User: Which surface of its target, a HEPN domain-containing protein from Bacillus, does this antibody Fv cover?

Target sequence: MKNFSEANLWFEIADSDLRASNHLLSLIPIPFAIICYHCQQCAEKYLKGYLTLKGTHPPKTHNLLLLAKECAEFNMEFNDLIDDCAELNSYAIEVRYPYFEELNKTDVSQAIKSAGNIKSFVLETIK

Starting Fv: VH: QVQLVQSGAEVKKPGSSVKVSCKASGGDFSYSQIHWVRQAPGQGLEWIGRISIRRSTINYNQKFKGRATITADKSTSTAYMELSSLRSEDTAVYYCARLERGFVLTFDYWGQGTLVTVSS VL: QIQLTQSPSSLSASVGDRVTITCSASSSRGLFYWYQQKPGKAPKAWIYYDSNLQSGVPSRFSGSGSGTDYTLTISSLQPEDFATYYCQQYLSGIYTFGGGTKVEIK

Predicted complex (target, then binder):
Amino acid sequence: MKNFSEANLWFEIADSDLRASNHLLSLIPIPFAIICYHCQQCAEKYLKGYLTLKGTHPPKTHNLLLLAKECAEFNMEFNDLIDDCAELNSYAIEVRYPYFEELNKTDVSQAIKSAGNIKSFVLETIK
Amino acid sequence: QVQLVQSGAEVKKPGSSVKVSCKASGGDFSYSQIHWVRQAPGQGLEWIGRISIRRSTINYNQKFKGRATITADKSTSTAYMELSSLRSEDTAVYYCARLERGFVLTFDYWGQGTLVTVSS
Amino acid sequence: QIQLTQSPSSLSASVGDRVTITCSASSSRGLFYWYQQKPGKAPKAWIYYDSNLQSGVPSRFSGSGSGTDYTLTISSLQPEDFATYYCQQYLSGIYTFGGGTKVEIK
């Protein structure tokens, strides 16, 4: 179906972000901010992909909480993602600037986990 | 409309425990979070912890970890907060507060408060 | 872990004054909120996501800030604005309140 094809384009790009995040863990020094940014991008694209599947045009935003709220209009189980969305939300823009707070391995581990949770949730929801 | 009704005031001795209830009506309890916030007389707000009902995920303020226990009963739409090893410093009004589903992370709905007095 | 330093702890002001309340956090990654509380009452959600007014909040209120430093401003103080204001941060499932700022009539 056309909506499913368009949603899968979002999911494929999102998966590339998550794969990049995992591979970047092998760099020395570990680029914590870059990894967290791609975790946020993975989550954003999965949520936009879900909205596309539902036949809506996803808003032009990096705000994961706004995207999840719109997804919840179709399936209120998206409320389960609020904490994961909030965890990643600051990594959209601010993390790319030189005055963003210093990140560590725990932050990255949590970011990868949250991105994975959002991915798995969206994929389970659309089965 | 969302309502939170808490159990009545309690007077407790030091070293004992108190369990405050918060019965929710309106909205969808399963998709909400119930938070516990206290306020000692003349003092500020202090977050104790929360439970995400559907996920059964519980988070505590580190200050209360080991003393506070937050639970919920989906069948009665009721959340509970138990505080053990009570001290006079635990004298406060205890509020429950609720996040509405699909909305921002704010405490939009508050119970009436439960005064817990700890004295010998 | 998160610590919020809210200042001042109290202030006295006249109707019509511009009032500024500040909140500083130990982490820049959290989401920021403001609450208003009047004596004997539960707090009310006032500002969410740093700068967005809750429904029914007068436009004389504004929130701003980024990173670790946030402000609540009342452009022209009104009699109904005398209350205690709390900042609050959410990060990783943990909610932290500032110490509060009591706004009193001069």
């Amino acid at each position: 179906m056309k909506n499913f094809s368009e949603a899968n384009l979002w999911f494929e790009i999102a998966d590339s972000d998550l794969r990049a995040s995992n591979h970047l863990l092998s760099l020395i020094p570990i680029p914590f901010a870059i990894i967290c940014y791609h975790c946020q991008q993975c989550a954003e694209k999965y949520l936009k992909g879900y909205l596309t599947l539902k036949g809506t045009h996803p808003p032009k935003t990096h705000n994961l909480l706004l995207l999840a709220k719109e997804c919840a209009e179709f399936n209120m189980e998206f409320n389960d993602l609020i904490d994961d969305c909030a965890e990643l939300n600051s990594y959209a823009i601010e993390v790319r600037y030189p005055y963003f707070e210093e990140l560590n391995k725990t932050d990255v581990s949590q970011a990868i986990k949250s991105a994975g949770n959002i991915k798995s949730f969206v994929l389970e929801t659309i089965k | 409309q969302v309502q939170l009704v808490q159990s009545g005031a309690e007077v407790k001795k030091p070293g004992s425990s108190v369990k405050v209830s918060c019965k929710a009506s309106g909205g969808d309890f399963s998709y909400s979070q119930i938070h516990w916030v206290r306020q000692a007389p003349g003092q500020g707000l202090e977050w104790i912890g929360r439970i995400s009902i559907r996920r059964s995920t519980i988070n505590y303020n580190q200050k209360f970890k080991g003393r506070a226990t937050i639970t919920a009963d989906k069948s009665t739409s009721t959340a509970y907060m138990e505080l053990s090893s009570l001290r006079s410093e635990d004298t406060a009004v205890y509020y429950c507060a609720r996040l509405e589903r699909g909305f921002v992370l704010t405490f939009d709905y508050w119970g009436q408060g439960t005064l817990v007095t700890v004295s010998s | 872990q998160i610590q919020l330093t809210q200042s001042p702890s109290s202030l006295s002001a006249s109707v019509g004054d511009r009032v500024t309340i500040t909140c500083s956090a130990s982490s820049s990654r959290g989401l920021f909120y403001w609450y208003q509380q009047k004596p004997g009452k539960a707090p009310k959600a006032w500002i969410y996501y740093d700068s967005n007014l809750q429904s029914g909040v007068p436009s004389r209120f504004s929130g701003s800030g980024s990173g670790t430093d946030y402000t609540l401003t009342i452009s022209s103080l009104q009699p109904e604005d005398f209350a205690t204001y709390y900042c609050q941060q959410y990060l990783s499932g943990i909610y932290t309140f500032g110490g509060g700022t009591k706004v009193e009539i001069k």

Advisor: It covers a mostly helical surface. Hydrophobic target residues such as L65, M76 and I82 accompany the acidic E77, D80, D83 and E87, and the site extends to Y91, D107 and a loop bearing F100, E101 and L103. Nothing here is measured in a lab: the structures are predicted, and each outcome reflects how a model rates the interface.

Antibody residues carry the label VH or VL, and unlabelled ones are the target's. Numbering runs sequentially along each chain.

User: What happens with VH R50N and VH L105I together?

Advisor: VH R50, in CDR-H2, forms a salt bridge with D83, while VH L105, in CDR-H3, rests against I82. The mutant ranks far lower than the parent sequence, meaning the best design so far, and is not kept. It cannot be placed reliably on the target. Losing the charge opposite D83 is a plausible cause, though the altered branching at VH 105 could also matter.

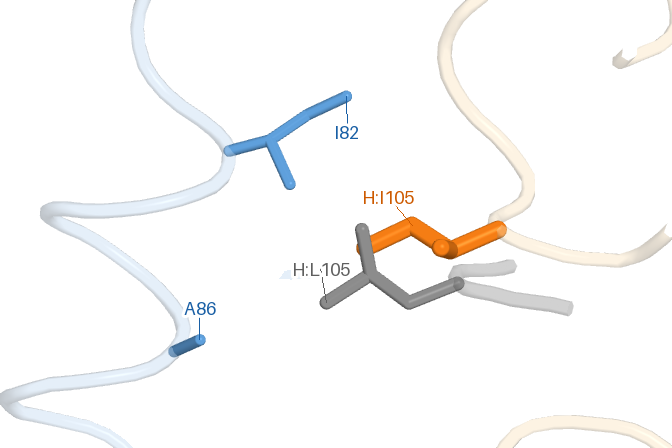
VH L105I near target I82 and A86, with the old side chain gray, the new one orange and target residues blue. Dashes in these pictures mark polar contacts in a single prediction; the text goes by what most predictions agree on, which may be fewer bonds.

User: What about VH R101N with VL Y95F?

Advisor: VH R101 in CDR-H3 only grazes N79, and VL Y95 in CDR-L3 has no consistent target contact. This pair ranks higher, so both replacements enter the parent sequence. Neither new residue steadily touches the target, which leaves the gain unexplained by contacts.

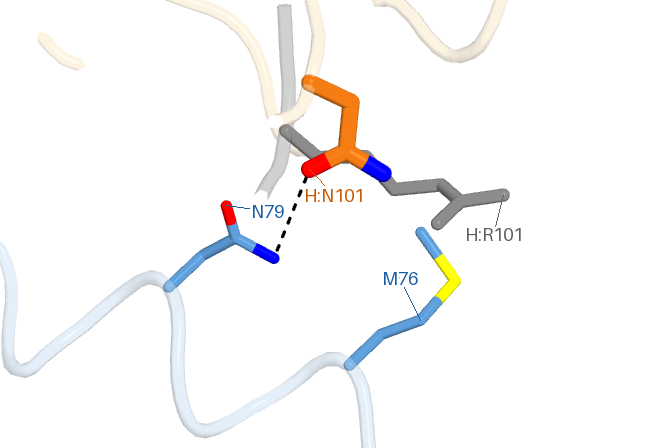
VH R101N with target M76 and N79.

User: And VH G102P?

Advisor: This CDR-H3 glycine just brushes I82. Proline ranks lower and is dropped. It does lie against I82, but VH Y31 loses contact with N79, and VH F103 with F78. Proline's ring restricts the backbone, probably shifting the loop and nearby side chains.

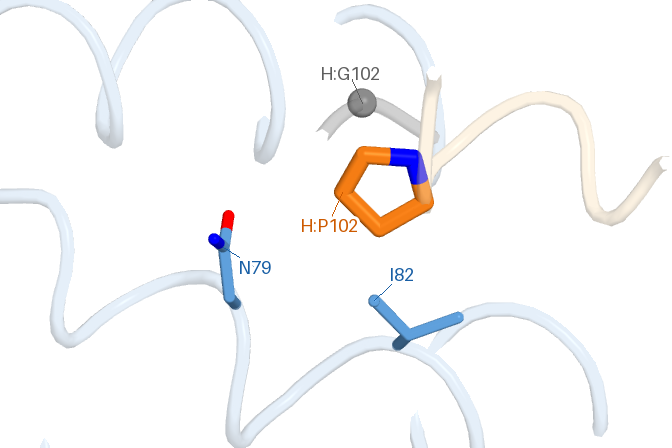
VH G102P with target N79 and I82.

User: How does VH G102S fare alongside VH T106S?

Advisor: The glycine again starts with a faint touch on I82, and VH T106, in the same loop, has no regular partner. The ranking is essentially unchanged, and the parent sequence stays. VH S102 hydrogen-bonds to N79, while VH S106 remains uninvolved. A small, flexible residue seems to fit at VH 102, but an extra hydrogen bond need not improve a design.

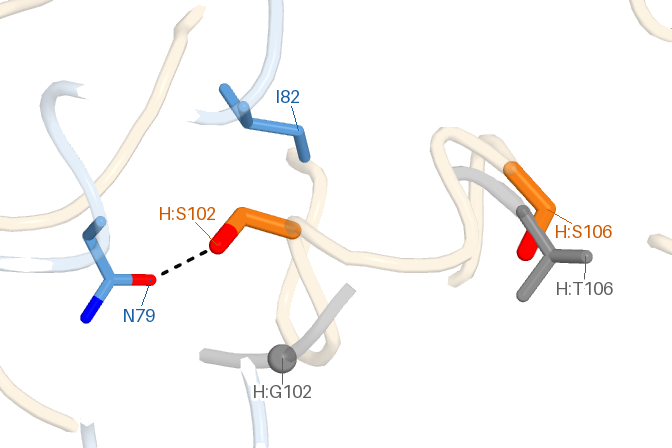
VH G102S and VH T106S with target N79 and I82.

User: What does the reversal VH N101R do?

Advisor: VH N101 holds no lasting contact with the target. Restoring arginine ranks about level, so asparagine stays. The arginine leans on M76 to no evident benefit. This suggests that the earlier gain owes more to VL Y95F, which this mutant retains.

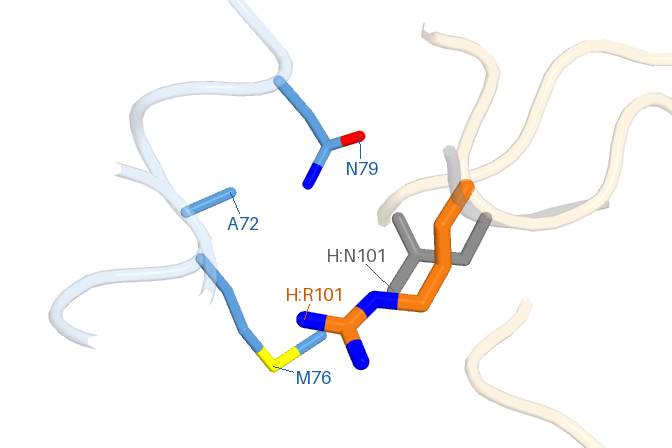
VH N101R with target A72, M76 and N79.

User: What about VH R50I alone?

Advisor: This removes the arginine paired with D83. The mutant ranks far lower and is discarded. No dependable bound arrangement emerges. With only one replacement, the loss traces to VH 50, probably because a short hydrophobic side chain can neither reach nor balance the carboxylate.

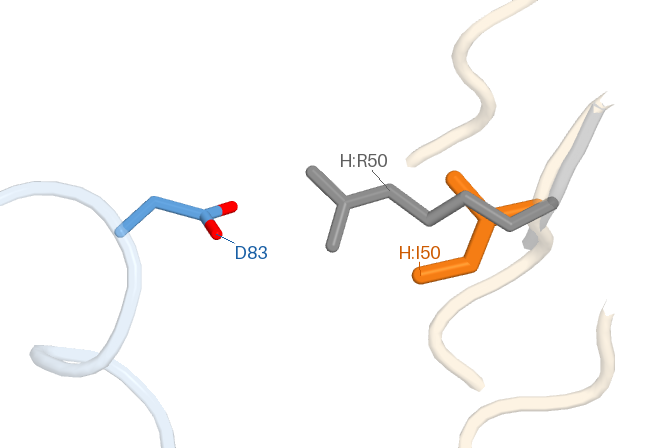
VH R50I, overlaid on the parent sequence's pose, with target D83.

User: And VH Y31N combined with VH R50Y?

Advisor: VH Y31, in CDR-H1, lies across M76, E77 and N79, and VH R50 has its bridge to D83. Together the replacements rank far lower, and neither is kept. The Fv's position becomes uncertain. The missing positive charge could account for that, so the effect of VH Y31N cannot be separated.

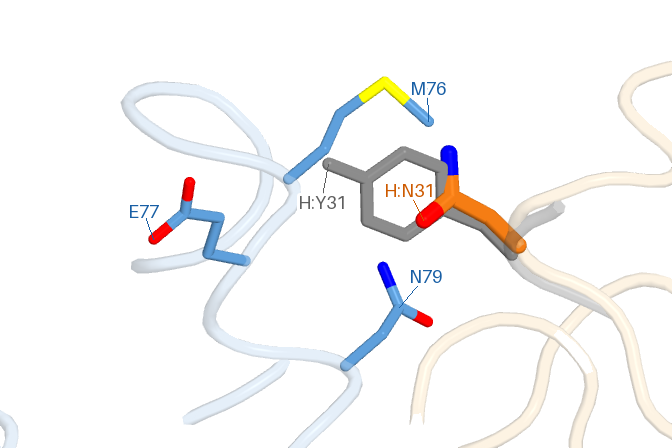
VH Y31N, overlaid on the parent sequence's pose, with target M76, E77 and N79.

User: What comes of VH Y31T with VH F103V?

Advisor: VH Y31 covers M76, E77 and N79, while VH F103 in CDR-H3 nestles among L65, A68, K69, A72, F78, N79 and I82. The result ranks far lower than the parent sequence, which stands. Threonine only skims D80, and valine retains just K69, although VL L31 now meets L65. The smaller side chains probably leave unfilled space where the rings sit, but their shares of the loss are unknown.

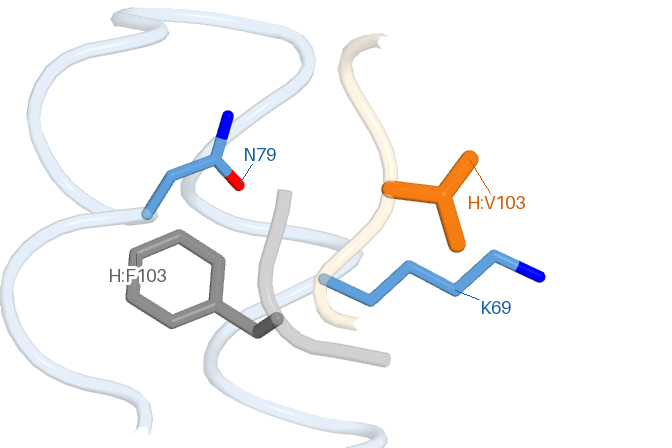
VH F103V with target K69 and N79, the old binder overlaid on the new pose.

User: How about VH L105K and VL S27F?

Advisor: VH L105 touches I82, and VL S27 in CDR-L1 hydrogen-bonds to E101. This mutant ranks far lower and is set aside. It has no trustworthy predicted placement. Either replacement could be responsible: lysine brings a charge to a hydrophobic contact, and phenylalanine substitutes bulk for a hydrogen-bonding hydroxyl.

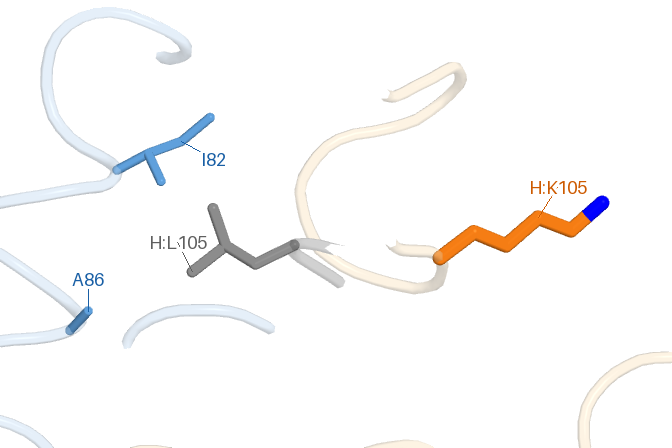
VH L105K, overlaid on the parent sequence's pose, with target I82 and A86.

User: What follows from VH R50K with VL Y49W?

Advisor: VH R50 pairs with D83, and VL Y49, in CDR-L2, sits against L65. The mutant ranks about even with the parent sequence, so neither replacement is adopted. Lysine preserves the salt bridge to D83, and tryptophan covers both L65 and L66. Since every mutant with an uncharged VH 50 ranks far lower, positive charge appears to matter more there than arginine's particular shape.

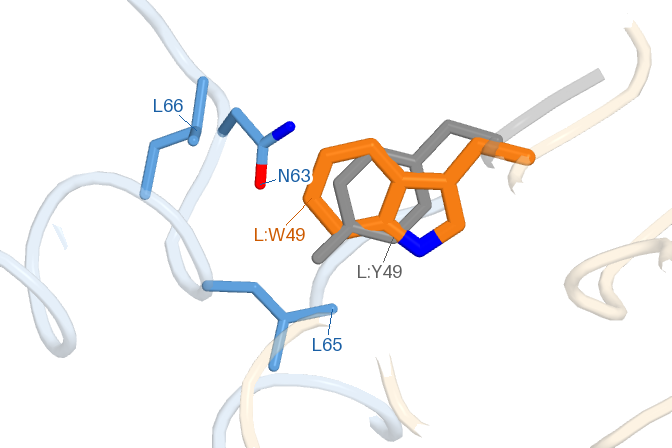
VL Y49W with target N63, L65 and L66.

User: What does VL R29N do?

Advisor: This CDR-L1 arginine forms salt bridges with E101 and D107, hydrogen-bonds to Y91, and lies along Y91, F100, E101 and L103. With asparagine the design ranks far lower, so arginine remains. The prediction no longer settles on a clear complex. Asparagine presumably lacks both the length to span this patch and the charge to complement its acids.

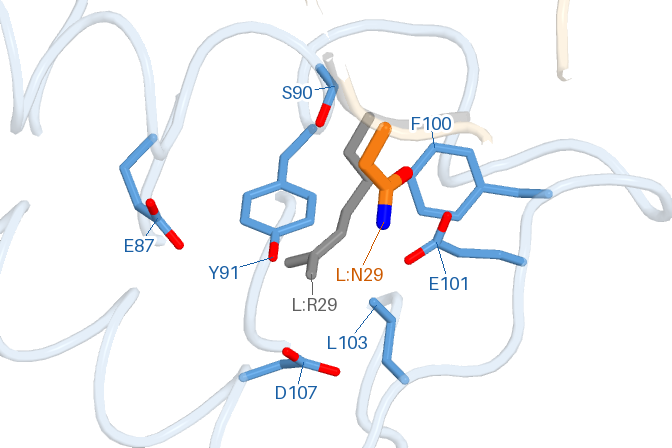
VL R29N, overlaid on the parent sequence's pose, with target Y91, F100, E101, L103 and D107.

User: And VH F103Q by itself?

Advisor: The phenylalanine ring occupies the patch that includes L65, A68, A72, F78 and I82. Glutamine ranks lower and is not carried forward. It makes only glancing contact with I82, and VH Y31 loses N79, while VL L31 picks up L65 and A86. A flexible polar amide is likely a poor substitute for an aromatic ring on this largely hydrophobic surface.

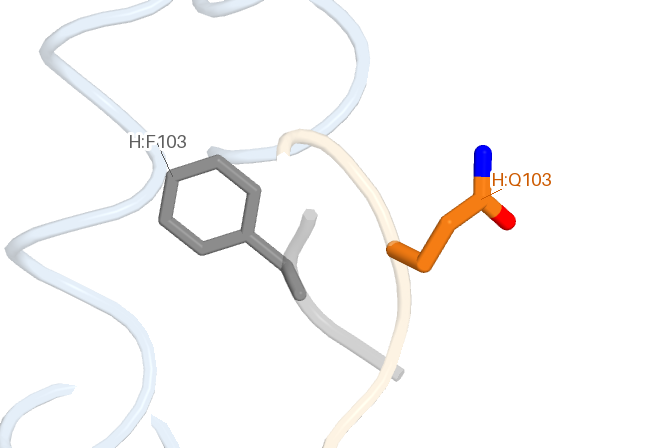
VH F103Q, with the old binder overlaid on the new pose and no target residue near enough to draw.

User: How do VH Y31F and VL S28N fare together?

Advisor: VH Y31 rests on M76, E77 and N79, and VL S28 in CDR-L1 hydrogen-bonds to E101 through both its backbone and its side chain. The ranking hardly moves, leaving the parent sequence in place. Phenylalanine keeps M76 and E77, though not N79. Asparagine retains the backbone bond, lies against E101 and hydrogen-bonds to the target backbone at Y99 and E101. The tyrosine hydroxyl thus looks dispensable, and either small polar residue seems to serve at VL 28.

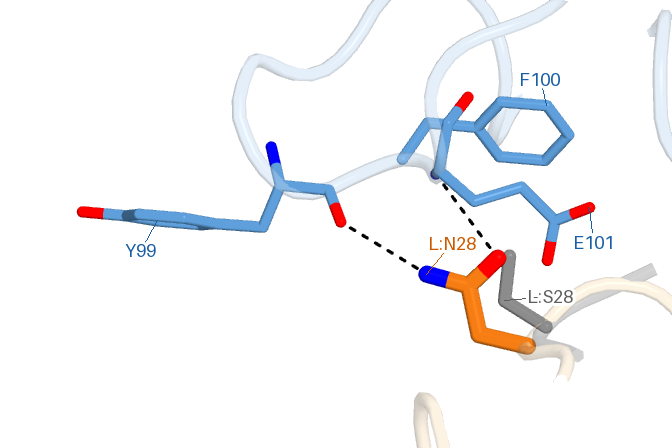
VL S28N with target Y99, F100 and E101.

User: What about VH R55W with VL Y49L?

Advisor: VH R55, in CDR-H2, leans on D80, and VL Y49 on L65. This combination ranks lower, and both replacements are dropped. Tryptophan touches and hydrogen-bonds to D80, and leucine still meets L65. Elsewhere, VL S28 gains a hydrogen bond to the E101 backbone and VL L31 reaches A86, so the contacts do not readily explain the decline. Less positive charge near D80 or the loss of a ring over L65 might contribute.

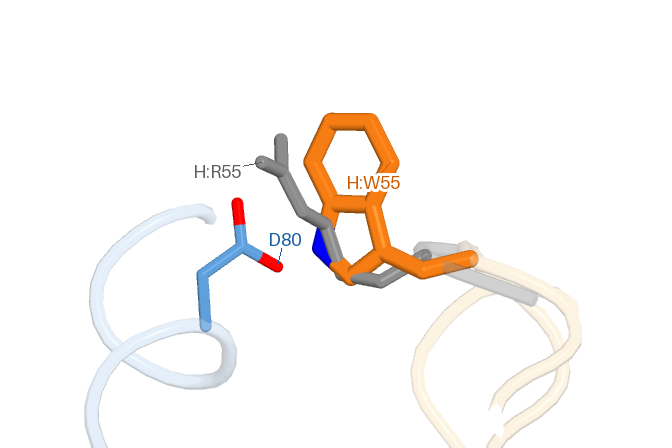
VH R55W with target D80.

User: What happens with VH S52K?

Advisor: This CDR-H2 serine has no persistent contact with the target. Lysine ranks higher and joins the parent sequence. It forms a salt bridge with D83, the acid that VH R50 also engages. Its long, positively charged side chain probably crosses a gap that serine cannot.

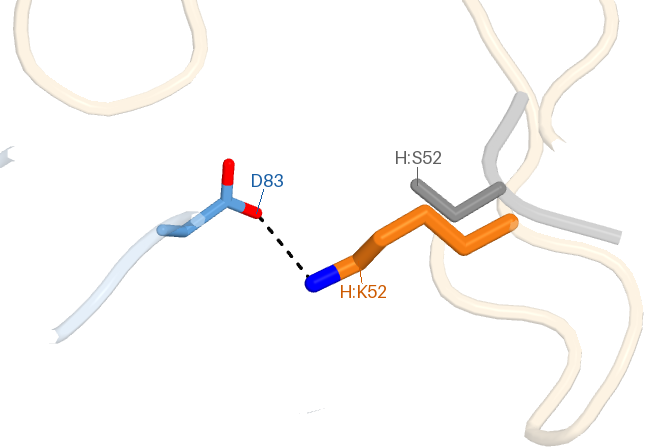
VH S52K with target D83.

User: And VH V104Y with VL G93K?

Advisor: Neither VH V104 in CDR-H3 nor VL G93 in CDR-L3 regularly touches the target. The mutant ranks higher, and both replacements are kept. Tyrosine lies against K69, and lysine against D83, without a predicted salt bridge. The ring may cover the hydrocarbon stem of K69 while the new lysine adds positive charge near an acid, but neither can be credited separately.

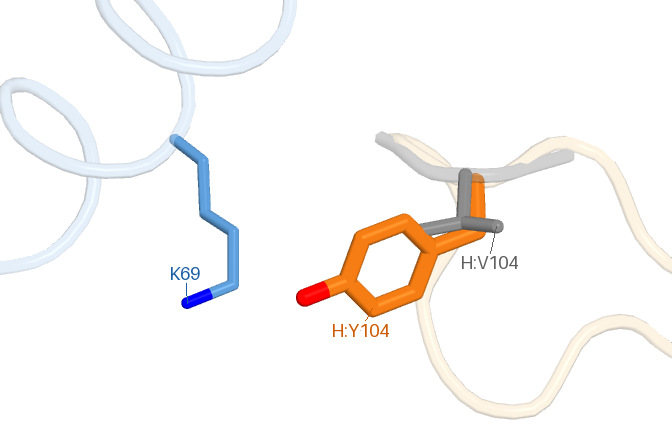
VH V104Y with target K69.

User: Which design is best overall, and what does this target want from a binder?

Advisor: The best design carries VH S52K, VH R101N, VH V104Y, VL G93K and VL Y95F. It ranks far higher than the starting Fv, and its interface is predicted with confidence.

Final Fv: VH: QVQLVQSGAEVKKPGSSVKVSCKASGGDFSYSQIHWVRQAPGQGLEWIGRIKIRRSTINYNQKFKGRATITADKSTSTAYMELSSLRSEDTAVYYCARLENGFYLTFDYWGQGTLVTVSS VL: QIQLTQSPSSLSASVGDRVTITCSASSSRGLFYWYQQKPGKAPKAWIYYDSNLQSGVPSRFSGSGSGTDYTLTISSLQPEDFATYYCQQYLSKIFTFGGGTKVEIK

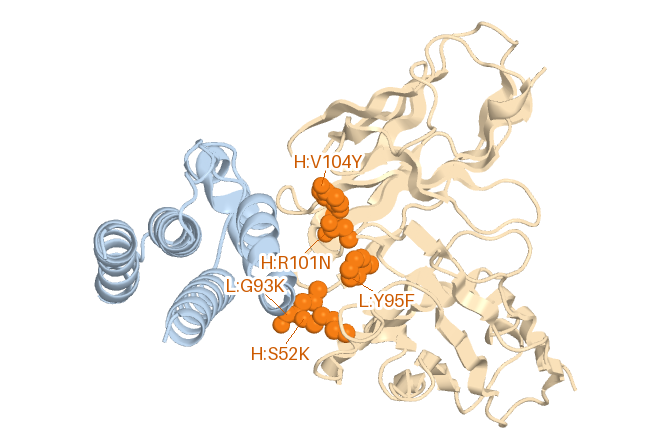
The whole final complex, with the target pale blue, the binder pale orange and side chains that differ from the start as orange spheres.

The predictions favor long, positively charged side chains facing the target's acids. D83 calls for arginine or lysine at VH 50 and rewards a lysine at VH 52, with VL K93 alongside. VH R54 and VH R55 bridge to D80 in the final complex, while VL R29 reaches E101 and D107, supported by small hydrogen-bonding residues at VL 27 and VL 28.

They also favor rings and hydrophobic side chains over the helices: phenylalanine at VH 103 and, on evidence from paired replacements only, an aromatic at VH 31 over M76, another at VL 49 over L65, tyrosine at VH 104 against K69 and leucine at VH 105 against I82. They argue against removing the charge at VH 50, putting a short neutral residue at VL 29, trading the ring at VH 103 for a small or polar side chain, or stiffening CDR-H3 with proline at VH 102.